Client: I have two sequences to start from. The target is a response regulator from Gammaproteobacteria, possibly one domain of it: MESQKRILAIDDEEGVRNAFILALEDTDYTVETVSTGEEGLEKAAANTPDLVFLDLHMPGIGGIETLYRLQKDWPQVPVYIVTAFHERYFKELEQAVADGLSFELIRKPAEAELICAVVRGTLETVARDDTP
The binder is a 77-residue minibinder: QREEVESVLILDEPGFSVEFFRLKDGGLNEIEITFYDPNDGEERTIRVYFDDPDEEEEFLELLRKFAEELEERFFRQ
How does the design sit before anything changes?

Consultant: The binder lays strand 4 beside a target strand, where Y49 shares backbone H-bonds with the target's L105 and R107. The side chain of Y49 packs on Y80, I106, L114 and V118 of the target, and D51 H-bonds to the backbone of E111. Helix 1 covers a greasy patch: F59, L62, L63 and F66 all meet the target's F85. Farther along, L70 and F74 reach V97. Charge matters too, with binder R47 paired to target E104, E55 to R107 and K65 to E87. One blemish is binder E69, which sits near the target's E94, also negative.

These structures are computed, and so are the outcomes: a model judges each predicted interface, and nothing here is measured. Whether any of these designs really binds is unknown.

Client: The first step pairs E55D with E69S. What happens?

Consultant: The pair is predicted to improve binding, so both substitutions enter the running best. D55 keeps the salt bridge to the target's R107. On helix 1, S69 swaps a like-charge clash for an H-bond to E94. Relief of that repulsion probably helps, though the two changes come together.

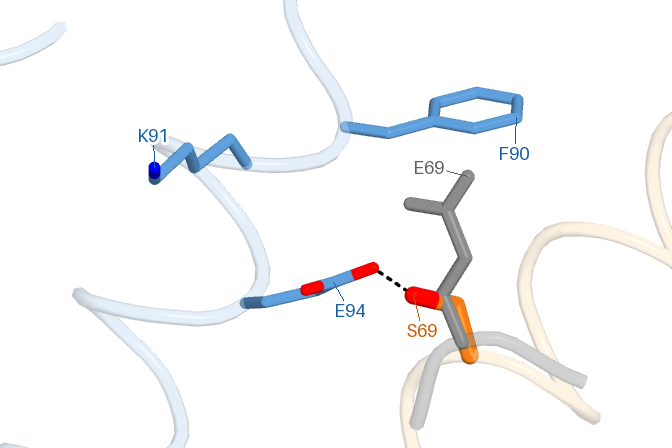
Close-up of E69S, with the old side chain in gray, the new one in orange and the target's F90, K91 and E94 in blue. Only one of the repeated predictions is pictured each time, with dashes for its possible hydrogen bonds; some don't hold up in repeat predictions, and the text doesn't count them.

Client: Next come R44L and D51Y on strand 4, with L62W and L63Y on helix 1.

Consultant: This set is expected to reduce affinity by a wide margin, and the running best stays put. R44 had H-bonded to the backbone of V97 and L101, D51 to that of E111, while L62 and L63 packed on F85. The model can no longer place the variant reliably, so its new contacts can't be read. Bulky aromatics at three positions may simply not fit, but no single change can be blamed.

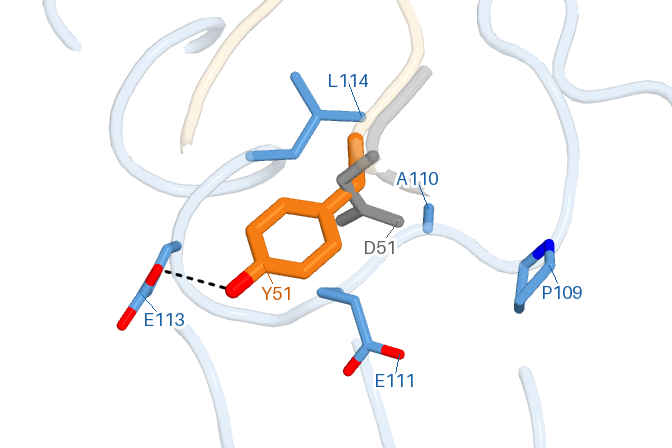
Close-up of D51Y beside the target's P109, A110, E111, E113 and L114.

Client: What about R44L with a milder change, D51E?

Consultant: Still a poorer predicted binder than the running best, so neither is kept. L44 goes on packing against the target's V97 but loses the H-bonds R44 made to the backbone there, as an uncharged, greasy side chain must. E51 still touches E111 and L114, though its H-bond moves from the backbone of E111 to that of L114. Losing the polar contacts of R44 is a likely cost, not an isolated one.

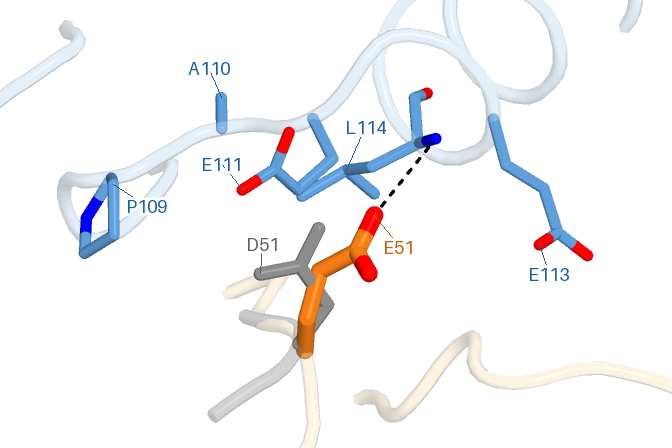
Close-up of D51E beside the target's P109, A110, E111, E113 and L114.

Client: The following step joins F35N, Y49Q, F66E and S69R.

Consultant: Predicted binding is impaired severely, and all four are dropped. F35 had packed on V97, Y49 on Y80, I106 and V118, and F66 on F85, F90 and L93, while S69 H-bonded to E94. The variant has no dependable predicted placement. Three aromatic side chains give way to polar or charged ones on greasy target surface, which probably explains much of the loss.

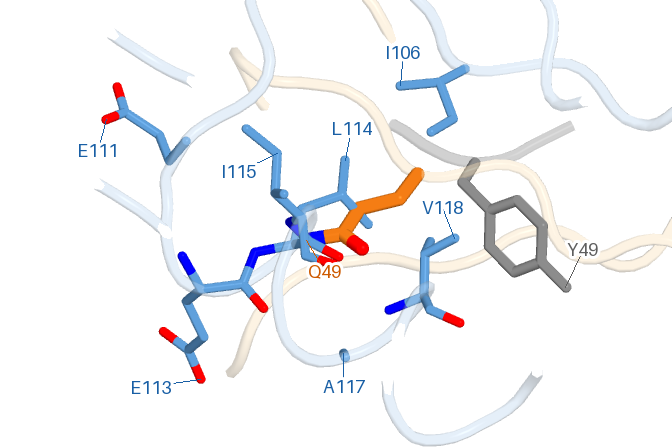
Close-up of Y49Q, laid onto the earlier design's pose, near the target's I106, E111, E113, L114, I115, A117 and V118.

Client: Now L28I, F50L, F66Y and R73Y together?

Consultant: The running best survives, since this combination is expected to reduce affinity. I28 adds A117 to its packing on L114, L50 still covers R107, and Y66 keeps F85, F90 and L93. The visible loss is at the far end of helix 1: R73 had packed on E94, Q95 and A98 and H-bonded to Q95, while Y73 only packs on A98. That may contribute, but the four aren't separated.

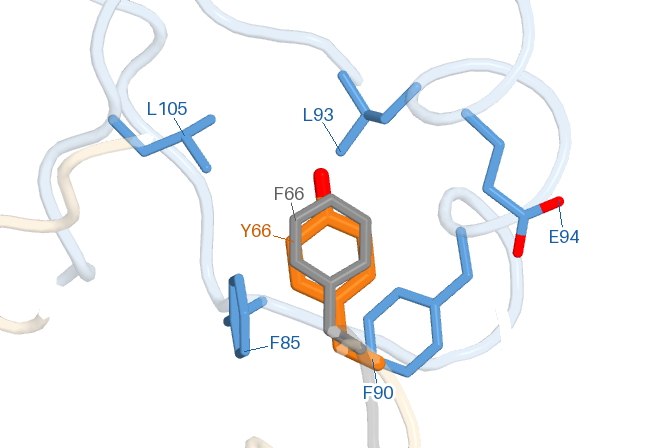
Close-up of F66Y beside the target's F85, F90, L93, E94 and L105.

Client: Then F50Y, L62M and L63Q.

Consultant: A poorer predicted binder again, and nothing is carried forward. Y50 stays on R107 and Q63 on F85, but M62 keeps only E87 and F90, losing the F85 contact of L62. Nearby, F59 also leaves F85 and D55 loses its salt bridge to R107. Weaker cover of F85 is a reasonable suspect, with the share of each substitution unknown.

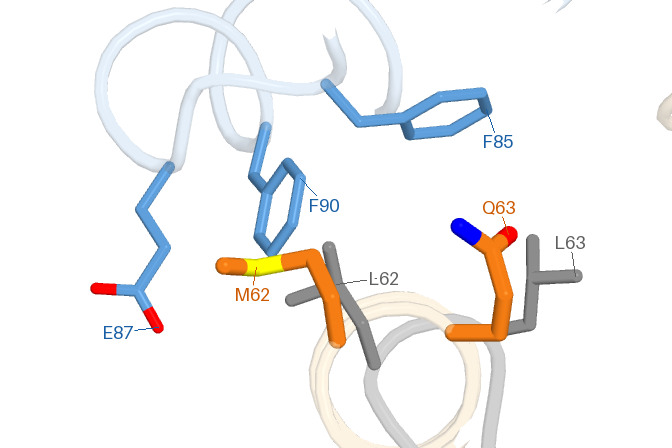
Close-up of L62M and L63Q beside the target's F85, E87 and F90.

Client: The next step stays on strand 4: V48I, Y49W and D51N.

Consultant: Here the model expects enhanced affinity, and all three join the running best. I48 adds F85 to the L105 contact of V48. W49 holds Y80, I106 and V118, regains L114 and H-bonds to E104, with its backbone pairing intact. N51 keeps the H-bond to the backbone of E111 without the negative charge of D51. Larger greasy side chains at 48 and 49 plausibly help by covering more of the target.

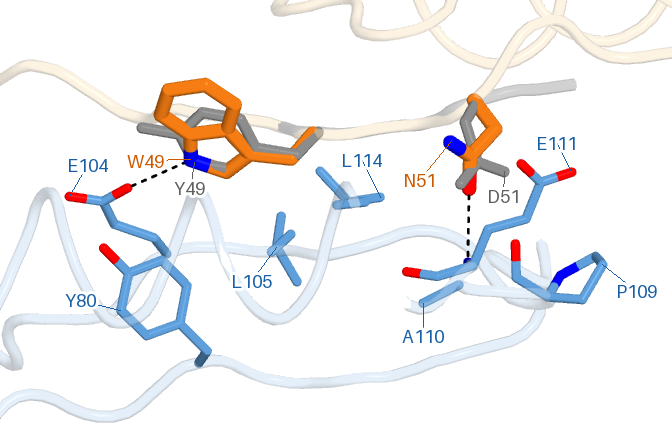
Close-up of Y49W and D51N beside the target's Y80, E104, L105, P109, A110, E111 and L114.

Client: And on helix 1, F59W, L63H, S69N and L70N?

Consultant: All four are rejected, because predicted binding drops sharply. Beforehand F59 packs on F85 and R107, L63 on F85, and L70 on E94 and V97, while S69 H-bonds to K91 and E94. Afterward the model gives no trustworthy placement. Polar side chains replacing L63 and L70 on greasy surface may be part of it, but the set can't be untangled.

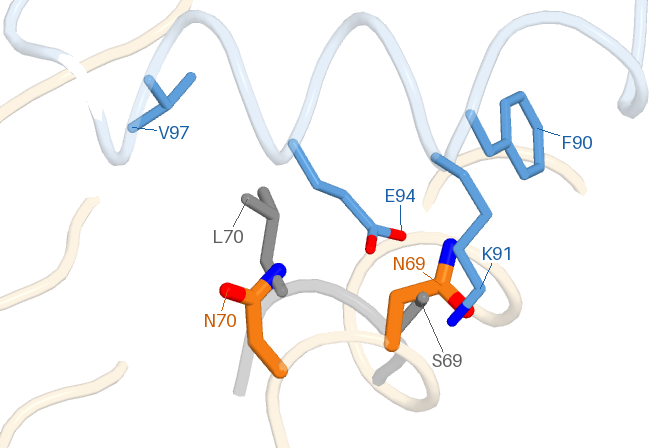
Close-up of S69N and L70N, laid onto the earlier design's pose, near the target's F90, K91, E94 and V97.

Client: F66Y returns, this time alone. Does it fare differently?

Consultant: No, it is predicted to impair binding on its own, so F66 stays. Y66 still packs on F85 and F90 but leaves L93, even as F50 gains contact with R107. Tyrosine is phenylalanine plus a polar hydroxyl, and that group probably sits poorly against so greasy a patch. This time the effect belongs to one substitution.

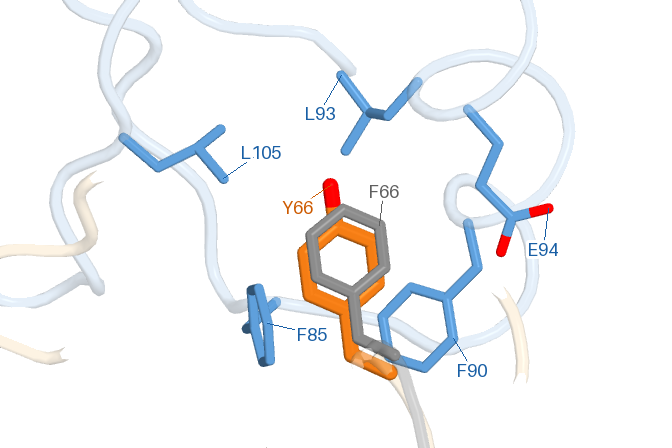
Close-up of F66Y, tried alone, beside the target's F85, F90, L93, E94 and L105.

Client: What does G27N do in its loop?

Consultant: Almost nothing: predicted affinity is about the same, and G27 is retained. G27 has no steady target contact, whereas N27 H-bonds to E111. The contacts don't show why that new bond brings no benefit.

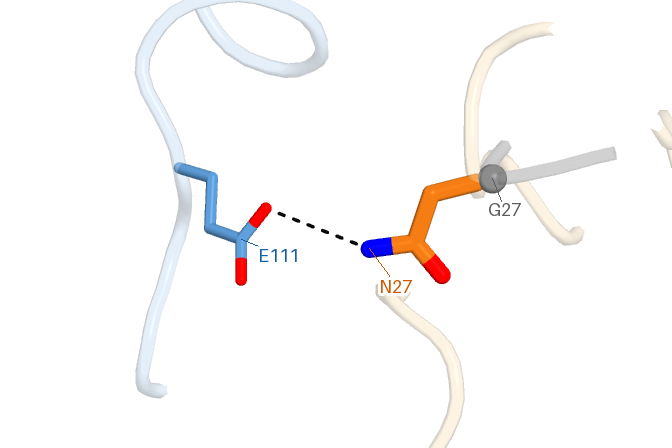
Close-up of G27N beside the target's E111.

Client: Next, D55E with L62P.

Consultant: That pair makes a poorer predicted binder, and the running best is unchanged. E55 loses the salt bridge to R107, although glutamate held it in the starting design. P62 only grazes the target where L62 had packed on F85, and W49 lets go of I106, L114 and V118. Proline tends to disrupt helices, a likely source of trouble, but the pair leaves this unproven.

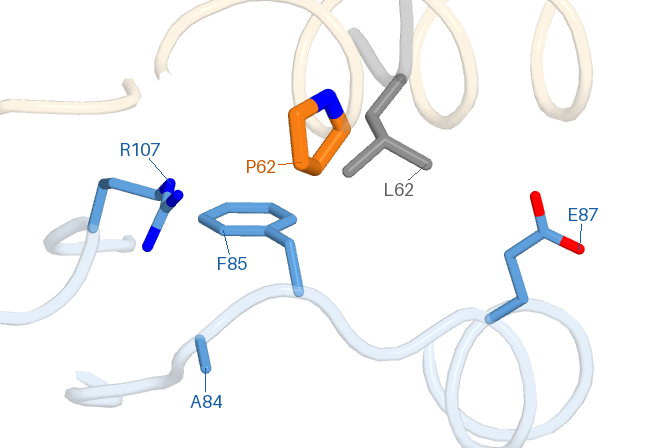
Close-up of L62P beside the target's A84, F85, E87 and R107.

Client: L63I is a single, subtle change. Is it felt?

Consultant: Yes, it is predicted to improve binding, and I63 enters the running best. Both side chains are greasy, equal in size and packed on F85, so the listed contacts don't explain the gain.

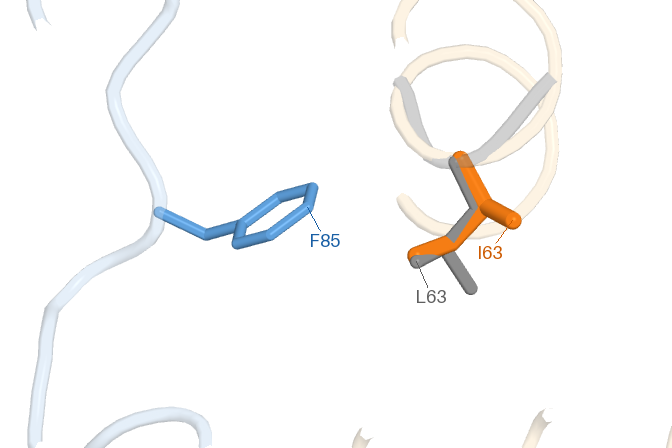
Close-up of L63I beside the target's F85.

Client: Then R44K, P53S, L62I and R73H as a group.

Consultant: The group is a better predicted binder, and all four are carried forward. K44 packs on V97, which R44 had only brushed by this point, and S53 H-bonds to R107, which a proline side chain cannot do. There are costs: I62 touches F85 and F90 only lightly, and H73 swaps its contacts with Q95 for packing on E94. The new bond at R107 may help, but credit belongs to the group.

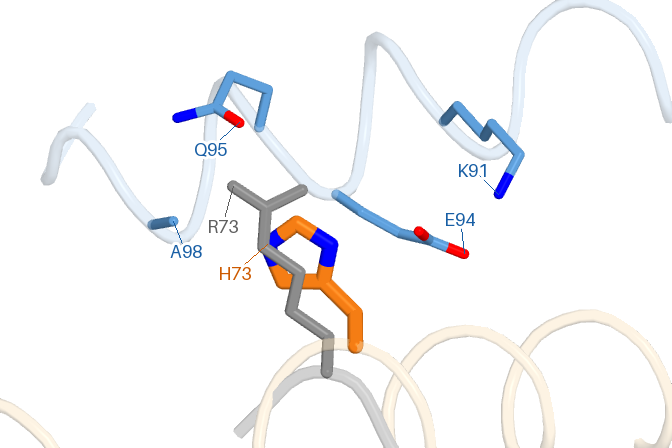
Close-up of R73H beside the target's K91, E94, Q95 and A98.

Client: E56D sits at the start of helix 1. Does it matter?

Consultant: It does, as it is expected to reduce affinity, so E56 remains. Neither side chain has a steady target contact. Nearby, though, S53 shifts its H-bond from R107 to E111 and D55 loses its salt bridge to R107, while I62 and F66 gain packing on F85. The harm seems indirect, and the contacts don't show how it arises.

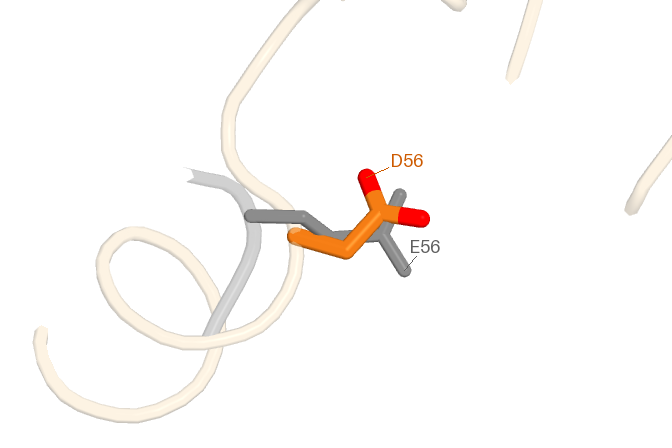
Close-up of E56D, with no target residue close enough to be drawn.

Client: What follows from L28I, K44Q, F50M and F74Y?

Consultant: Predicted binding is impaired, and none is adopted. I28 again reaches A117 as well as L114, and Y74 holds V97 and A98. But Q44 loses V97, M50 barely meets R107, and D55 gives up its salt bridge there, with E58 forming one instead. Lost packing at 44 and 50 may be to blame, though four changes share the result.

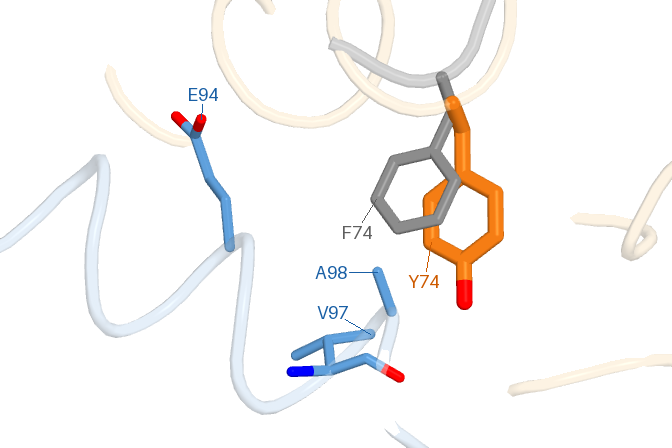
Close-up of F74Y beside the target's E94, V97 and A98.

Client: And K44T, D55E, F59E and F66W?

Consultant: The model expects a large loss of affinity, so the running best holds. W66 touches more of the greasy patch than F66 did, and E59 forms a salt bridge with R107. Yet E59 gives up F85, I63 leaves it too, T44 hardly touches V97, and E55 has no steady contact. A charged side chain is probably a poor substitute for F59 against F85, but the set doesn't isolate it.

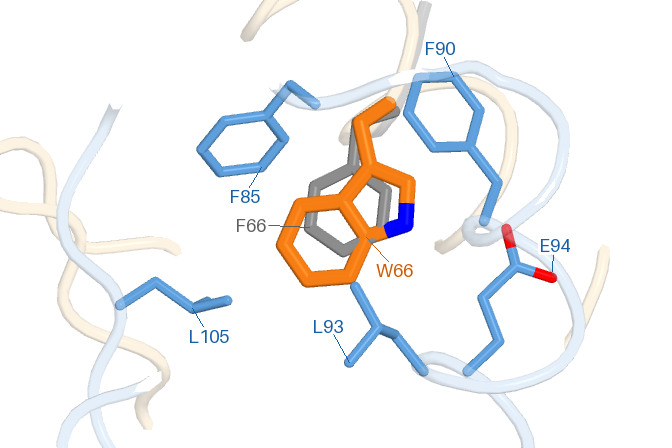
Close-up of F66W beside the target's F85, F90, L93, E94 and L105.

Client: Which design stands at the end, and what does this target want?

Consultant: The best is the one carrying E55D, E69S, V48I, Y49W, D51N, L63I, R44K, P53S, L62I and R73H, predicted to bind far better than the start: QREEVESVLILDEPGFSVEFFRLKDGGLNEIEITFYDPNDGEEKTIRIWFNDSDDEEEFLEIIRKFAESLEEHFFRQ

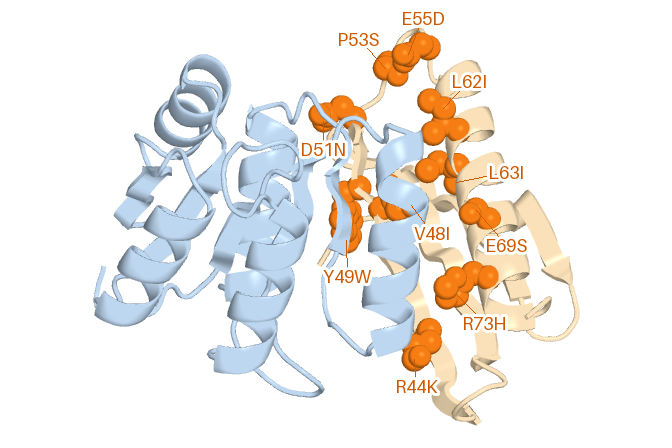
The whole final complex, target pale blue and binder pale orange, with the side chains that differ from the start as orange spheres.

The predictions favor strand 4 as the core, with a large aromatic at 49, where W serves best, and a greasy I at 48. N51 suits the backbone of E111. At 44, long basic side chains appear in the better designs, while L, Q and T appear only in losing sets. Near R107, S53 and D55 look useful, and F50 is best left alone.

On helix 1, F66 is the clearest lesson: even one added hydroxyl is predicted to hurt. F59 and L70 should probably stay greasy, and I63 is favored on its own evidence. At 62, L or I is safer than W, M or P. Beside E94, avoid negative charge at 69; S is the best choice seen. K65 and R47 pair with E87 and E104 but are never varied, so their worth is untested. Finally, E56 shows that a residue without target contacts can still matter.